Scientist: The site on this phage tail protein, from an unclassified Methylobacterium, is mostly helical, with greasy side chains set among charges of both signs. How does a nanobody satisfy both kinds of chemistry?

The target is MLNLSPAPTEPTWIDLMEGVRLQIRPRSIVHILVSREAAGKAYIEERDAGLLDEASDLRATTAMVIRYARAVIADWSGIGDTNGDPAPVTPENVDALMARWDAYERFDQLVFTPALNANAGQSVDAAA

The starting nanobody, numbered sequentially rather than by an antibody scheme, is QVQLVESGGGLVQAGGSLRLSCAASGNISGFLVWGWYRQTPGSQRELVATIGIEGILGAGNTNYVDSVKGRFTISGDNAKNTVYLQMSSLKPEDTAVYYCNLLIFSFGGTRFSDYWGQGTQVTVSS

Co-folded model of the target and the binder:
């Protein structure tokens, strides 16, 4: 059964890693769509250049995860610039965060993959 | 399984117009990018135009090869699972087999599914 409920209107905080928290905007279909488009563009660019290989899906998925992070991170704490001052949430600073393997992996696990599964209707899995 | 069927090709005089259509059968939920490509004998397949979901919704996110900019327009209709290529001011060098392409993100993994039509011939006489 598909239950309709009011869409969340408030961002929520998550613990990304020790000392670092992200504020995540309510899930929106637009966030998923623009992220999938970024993945598709990355894949097509490689295909048309003759550069596809066994890692092409992963590189395209990486582009998708990073684009999603730009779309949904509203605020954060525990992230500073080189002077130790709080770093603002900007596309450049989100890219810098996501360039770290530990941050990328945690964001994918805690935010991106759950959002993708919820959008695909994962609630009717075989565990039932 | 997705099948793509192109239509609308044919013979037209230079300066004329054609509208190509490509309809998908099967489940295309989660599609990412539609494309039109063309190929002449002895040459590699060439990208003509692409349109993503934002472009279909009217937000403008289309891409064209330089040789067709201003003359060709790609568009889509999600309700009909169809992409179009409106070709205007056709030139003899536009003569080719035109192929429809659809790239779909496969749920349950990180795999992309790449579908191609069989092609439709466009011939522009001088």

Colleague: Initially, the binder's CDR3 loop covers the greasy part with L103 and F112, while its Y37, N101, D114 and W116 gather around target R47. All structures and outcomes here are computed, and none is confirmed by experiment.

Scientist: In the first round, which direction does binding move with L32I, G52K and F112D?

Colleague: Downward, in the prediction. Binder L32 rests against target R36, G52 grazes target E37, and F112 lies across target A39, Y43, D57 and A60. The variant has no reliable placement, but an aspartate there would plausibly lose nonpolar contact and repel D57.

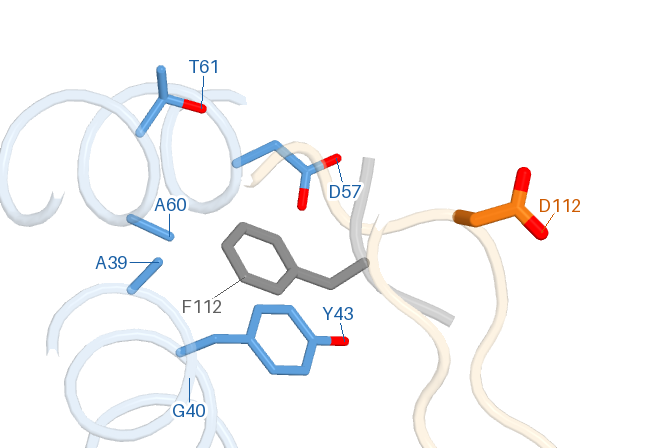
F112D near target A39, Y43, D57 and A60, with the old side chain gray, the new one orange and target residues blue. The close-ups each come from a single predicted structure, whose polar contacts are dashed; the text counts only contacts that most of the models share.

Scientist: Would V33H, F107H and D114W tighten or loosen the grip?

Colleague: Loosen it sharply, by prediction, leaving the pose uncertain. Binder V33 in CDR1 touches target G40 and I44, and F107 meets target A120. Histidines make both spots more polar, and tryptophan cannot replace D114's salt bridge to target R47. Any of these could matter.

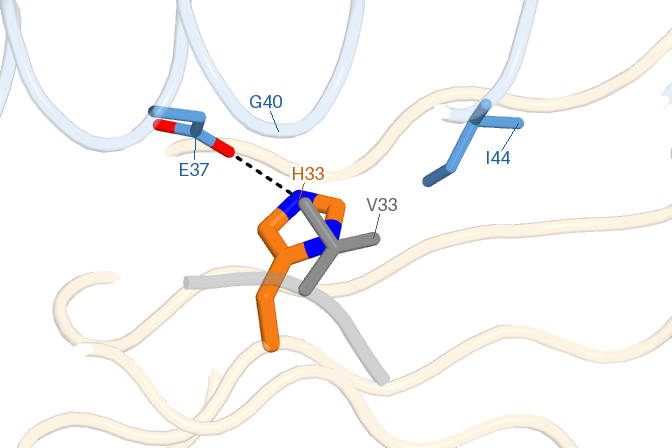
V33H beside target E37, G40 and I44.

Scientist: Would you keep or drop L103Y, R111P and F112N?

Colleague: Drop them; predicted binding suffers badly, with no dependable pose. Binder L103 fits against target G40, Y43 and I44, and R111 pairs with target D57. Removing that charge while making L103 bulkier and F112 polar probably disrupts much of CDR3's contact surface.

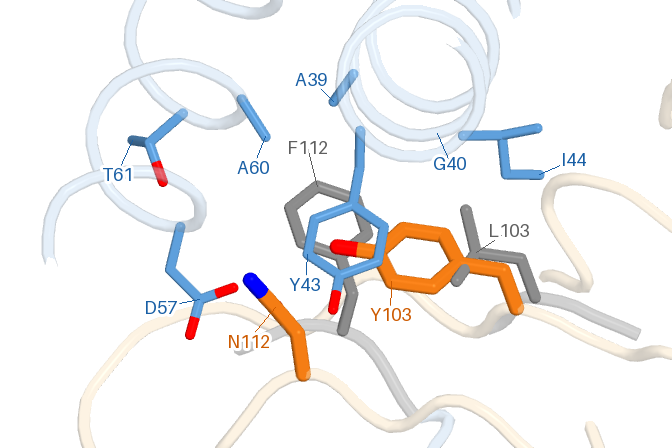
L103Y and F112N among target A39, G40, Y43, I44 and D57.

Scientist: True or false: N101V, T110L and F112W would cost some binding.

Colleague: True, a large predicted loss, and the placement is unclear. Valine cannot make binder N101's hydrogen bond to target R47. T110 only brushes target D57 and T61, so leucine adds bulk at the edge, while tryptophan may overfill F112's space.

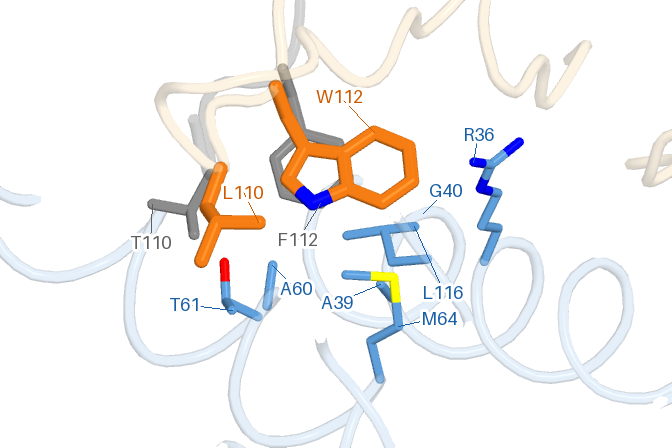
F112W and T110L near target A39, G40, A60, T61 and M64.

Scientist: Where does binding go with G52A, I53L and F112Y?

Colleague: Steeply downward, as modelled, without a settled pose. In CDR2, G52 and I53 skim target E37, and I53 also target L33. Tyrosine's hydroxyl may fit poorly in F112's largely nonpolar spot, though the CDR2 edits could also be responsible.

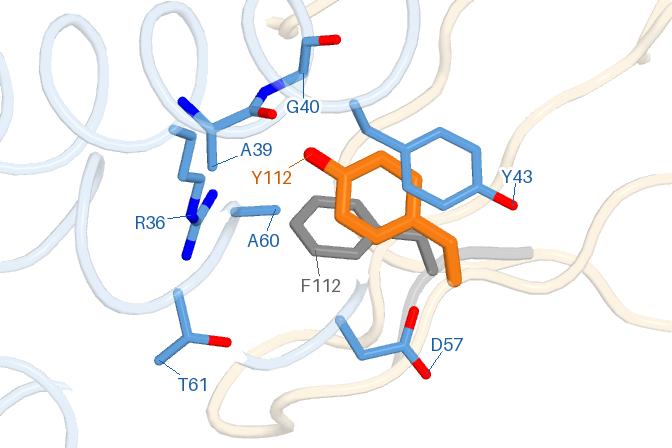
F112Y beside target A39, Y43, D57 and A60.

Scientist: Do G30Y, L103F and R111P make for a tighter or looser hold?

Colleague: A looser one is expected, with no trustworthy new contacts. Binder G30 hardly reaches target R36. Phenylalanine may crowd L103's place against target Y43 and I44, and proline removes the salt bridge to target D57 while constraining the loop.

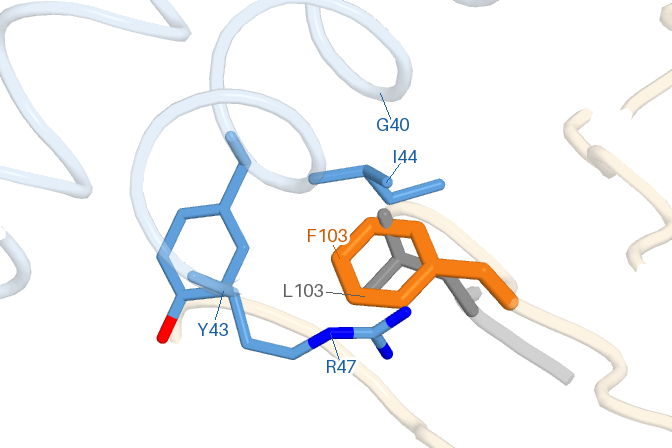
L103F near target G40, Y43, I44 and R47.

Scientist: Keep or drop L32F, F107I and F112A?

Colleague: Drop them; computed binding falls and the pose is unresolved. The first two reshape contacts with target R36 and A120. Alanine is too short to span target A39, Y43 and A60 as F112 does, a plausible source of the loss.

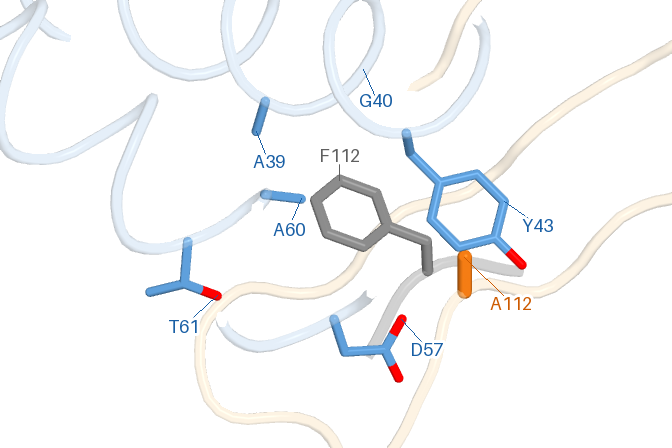
F112A beside target A39, Y43, D57 and A60.

Scientist: True or false: G30R, L32K and F105W would give up binding.

Colleague: True, the prediction says, though it cannot place the variant firmly. Both CDR1 edits put positive charge where the binder approaches target R36, inviting repulsion. Tryptophan also enlarges F105, which leans on target M64.

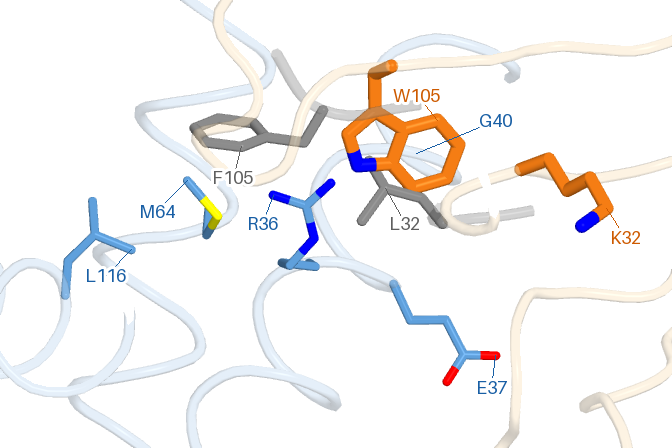
F105W and L32K near target R36, E37, M64 and L116.

Scientist: Which way does binding move with N101E, L103M and F112W?

Colleague: Far downward in the prediction, with no credible pose. Glutamate might seem a good replacement for N101's hydrogen bond to target R47, but binder D114 already supplies negative charge there. The other edits reshape both contacts with target Y43, so the cause remains open.

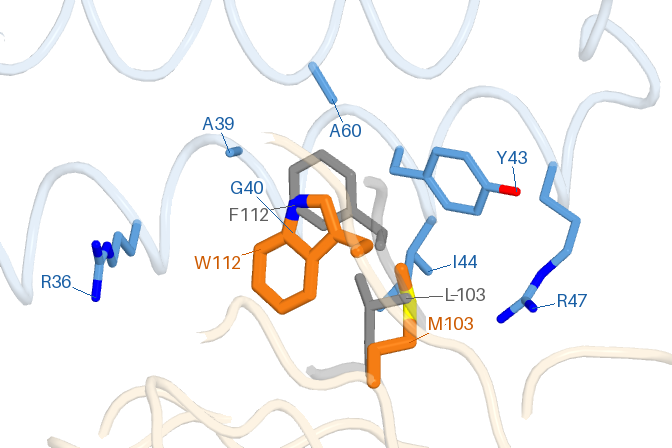
F112W and L103M near target A39, Y43, I44 and A60.

Scientist: Would V33I, F105L and F107L tighten or loosen the grip?

Colleague: Tighten it, by prediction, so this becomes the working design. I33 retains the contacts with target G40 and I44, L105 trades target M64 for R36, and L107 leaves target A120. The pose shifts: binder F31 replaces L32 against R36, and L103 loses G40. Smaller CDR3 side chains may let the binder settle better, but no edit is tested alone.

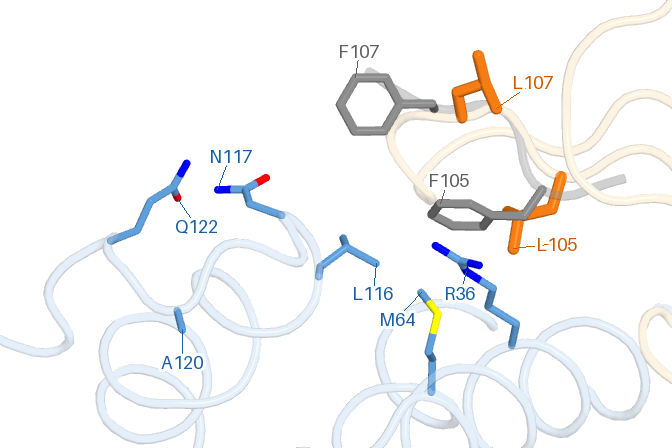
F107L and F105L near target R36, M64, L116 and A120.

Scientist: On that background, would you keep G52P, L57F and G108S?

Colleague: Keep them; predicted binding improves, and they join the working design. Neither CDR2 position has a lasting target contact before or after, and S108 grazes target L116 as glycine does, so direct contacts don't explain the gain. In the shifted pose, I33 loses target G40, while binder E54, initially near the like-charged target E37, forms a salt bridge with target R36. Altered loop shape may enable that pairing.

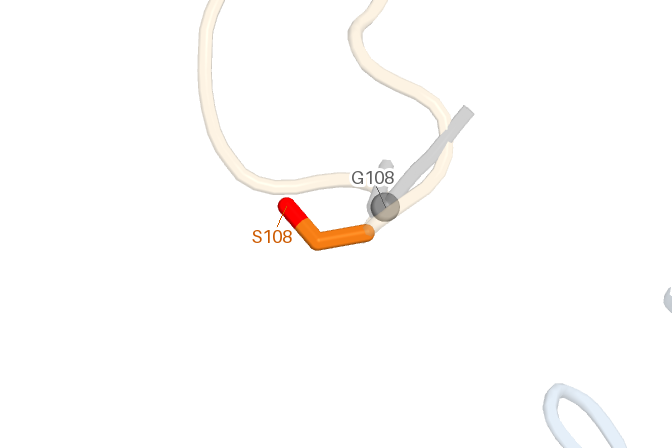
G108S, with no target residue close enough to be drawn.

Scientist: True or false: F31S, N101K and R111N would cost the working design some binding.

Colleague: True, the predicted loss is large and the pose indeterminate. Serine removes F31's ring from target R36, and lysine puts a positive charge where N101 hydrogen-bonds to the positive target R47. R111 now has only a faint contact with target D57 to lose.

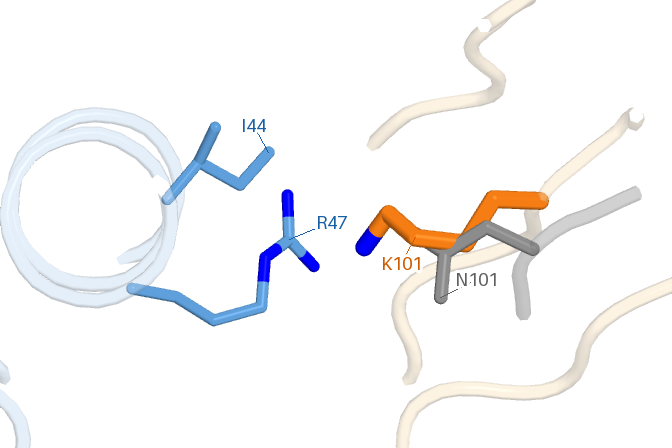
N101K beside target I44 and R47.

Scientist: Which direction with G30Y, F31A and E54V?

Colleague: Downward, as computed. V54 still touches target L33 but cannot pair with target R36, A31 loses R36 too, and Y30 only brushes R36 and target V124. As the pose moves, binder L32 regains R36 and I33 meets target G40 and K41, apparently too little compensation.

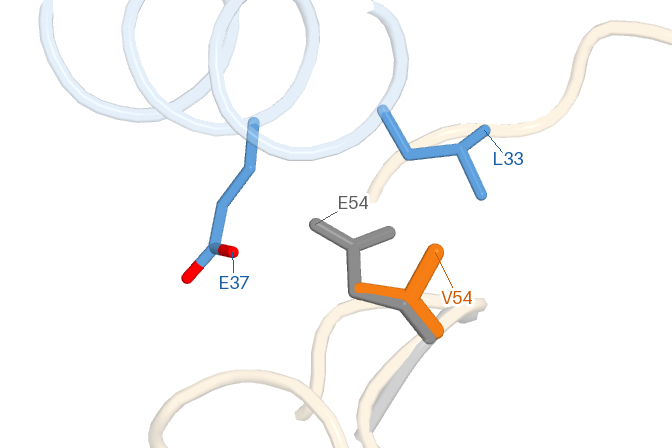
E54V near target L33 and E37, with the old binder laid onto the new pose.

Scientist: Tighter or looser with E54K, G109V and R111F?

Colleague: Much looser, in the prediction. K54 exchanges target L33 and R36 for a salt bridge with target E37. V109 loses glycine's light touch on target T61 and M64, while F111 still grazes target D57. The binder shifts, gaining contacts through F31 and I33 but losing framework N61's hydrogen bond to E37 and F112's backbone bond to D57. The new charge pair may come at the expense of the overall fit.

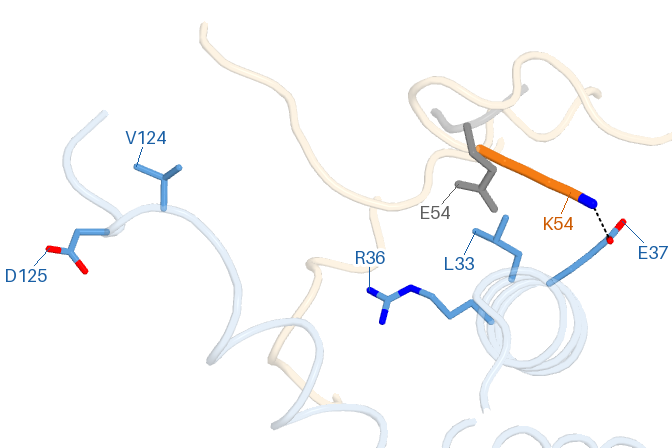
E54K near target L33, R36 and E37.

Scientist: Keep or drop E54Q, L105D and F112L?

Colleague: Drop them; predicted binding suffers greatly. Q54 leaves target L33 and R36 to hydrogen-bond with target E37, and D105 turns a glancing contact with R36 into a salt bridge. But L112 retains only target Y43, losing A39, G40, A60 and the backbone bond to D57. Binder I33 and P52 gain contacts in the shifted pose, while N61 loses E37. The new polar pairs seemingly cannot offset those losses.

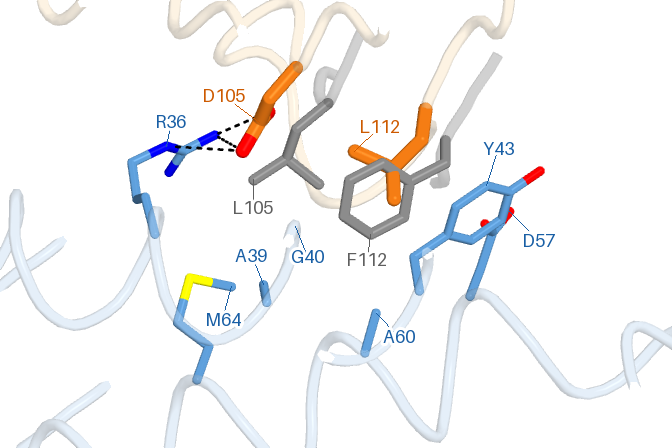
F112L and L105D near target R36, A39, Y43, D57 and A60.

Scientist: Which design comes out best overall?

Colleague: The one carrying V33I, F105L, F107L, G52P, L57F and G108S. It is predicted to bind far better than the start, with moderate confidence in its interface.

Its sequence is QVQLVESGGGLVQAGGSLRLSCAASGNISGFLIWGWYRQTPGSQRELVATIPIEGIFGAGNTNYVDSVKGRFTISGDNAKNTVYLQMSSLKPEDTAVYYCNLLILSLSGTRFSDYWGQGTQVTVSS

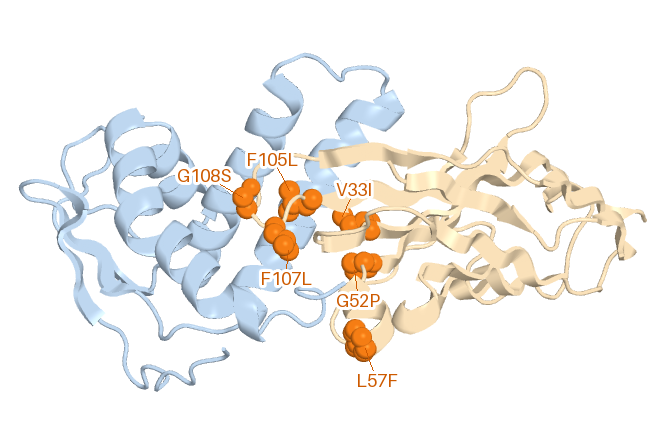
The final complex, target pale blue and binder pale orange, with side chains that differ from the start as orange spheres.

Scientist: So what does this target want from a binder?

Colleague: The predictions favor phenylalanine at binder 112, spanning target A39, G40, Y43 and A60, and leucine at 103 against target Y43 and I44. Target R47 takes hydrogen bonds from binder Y37 and N101, a salt bridge from D114 and packing from W116. Target R36 suits binder F31's ring and E54's negative charge, while binder N61 holds target E37. Modest aliphatic side chains at binder 33, 105 and 107 are favored as a set.

Avoid positive charge facing either arginine, and new salt bridges that displace established contacts. Every variant replacing binder F112, L103, N101 or E54 is predicted to bind less well, though each carries other edits too, so leaving those four alone is the cautious inference.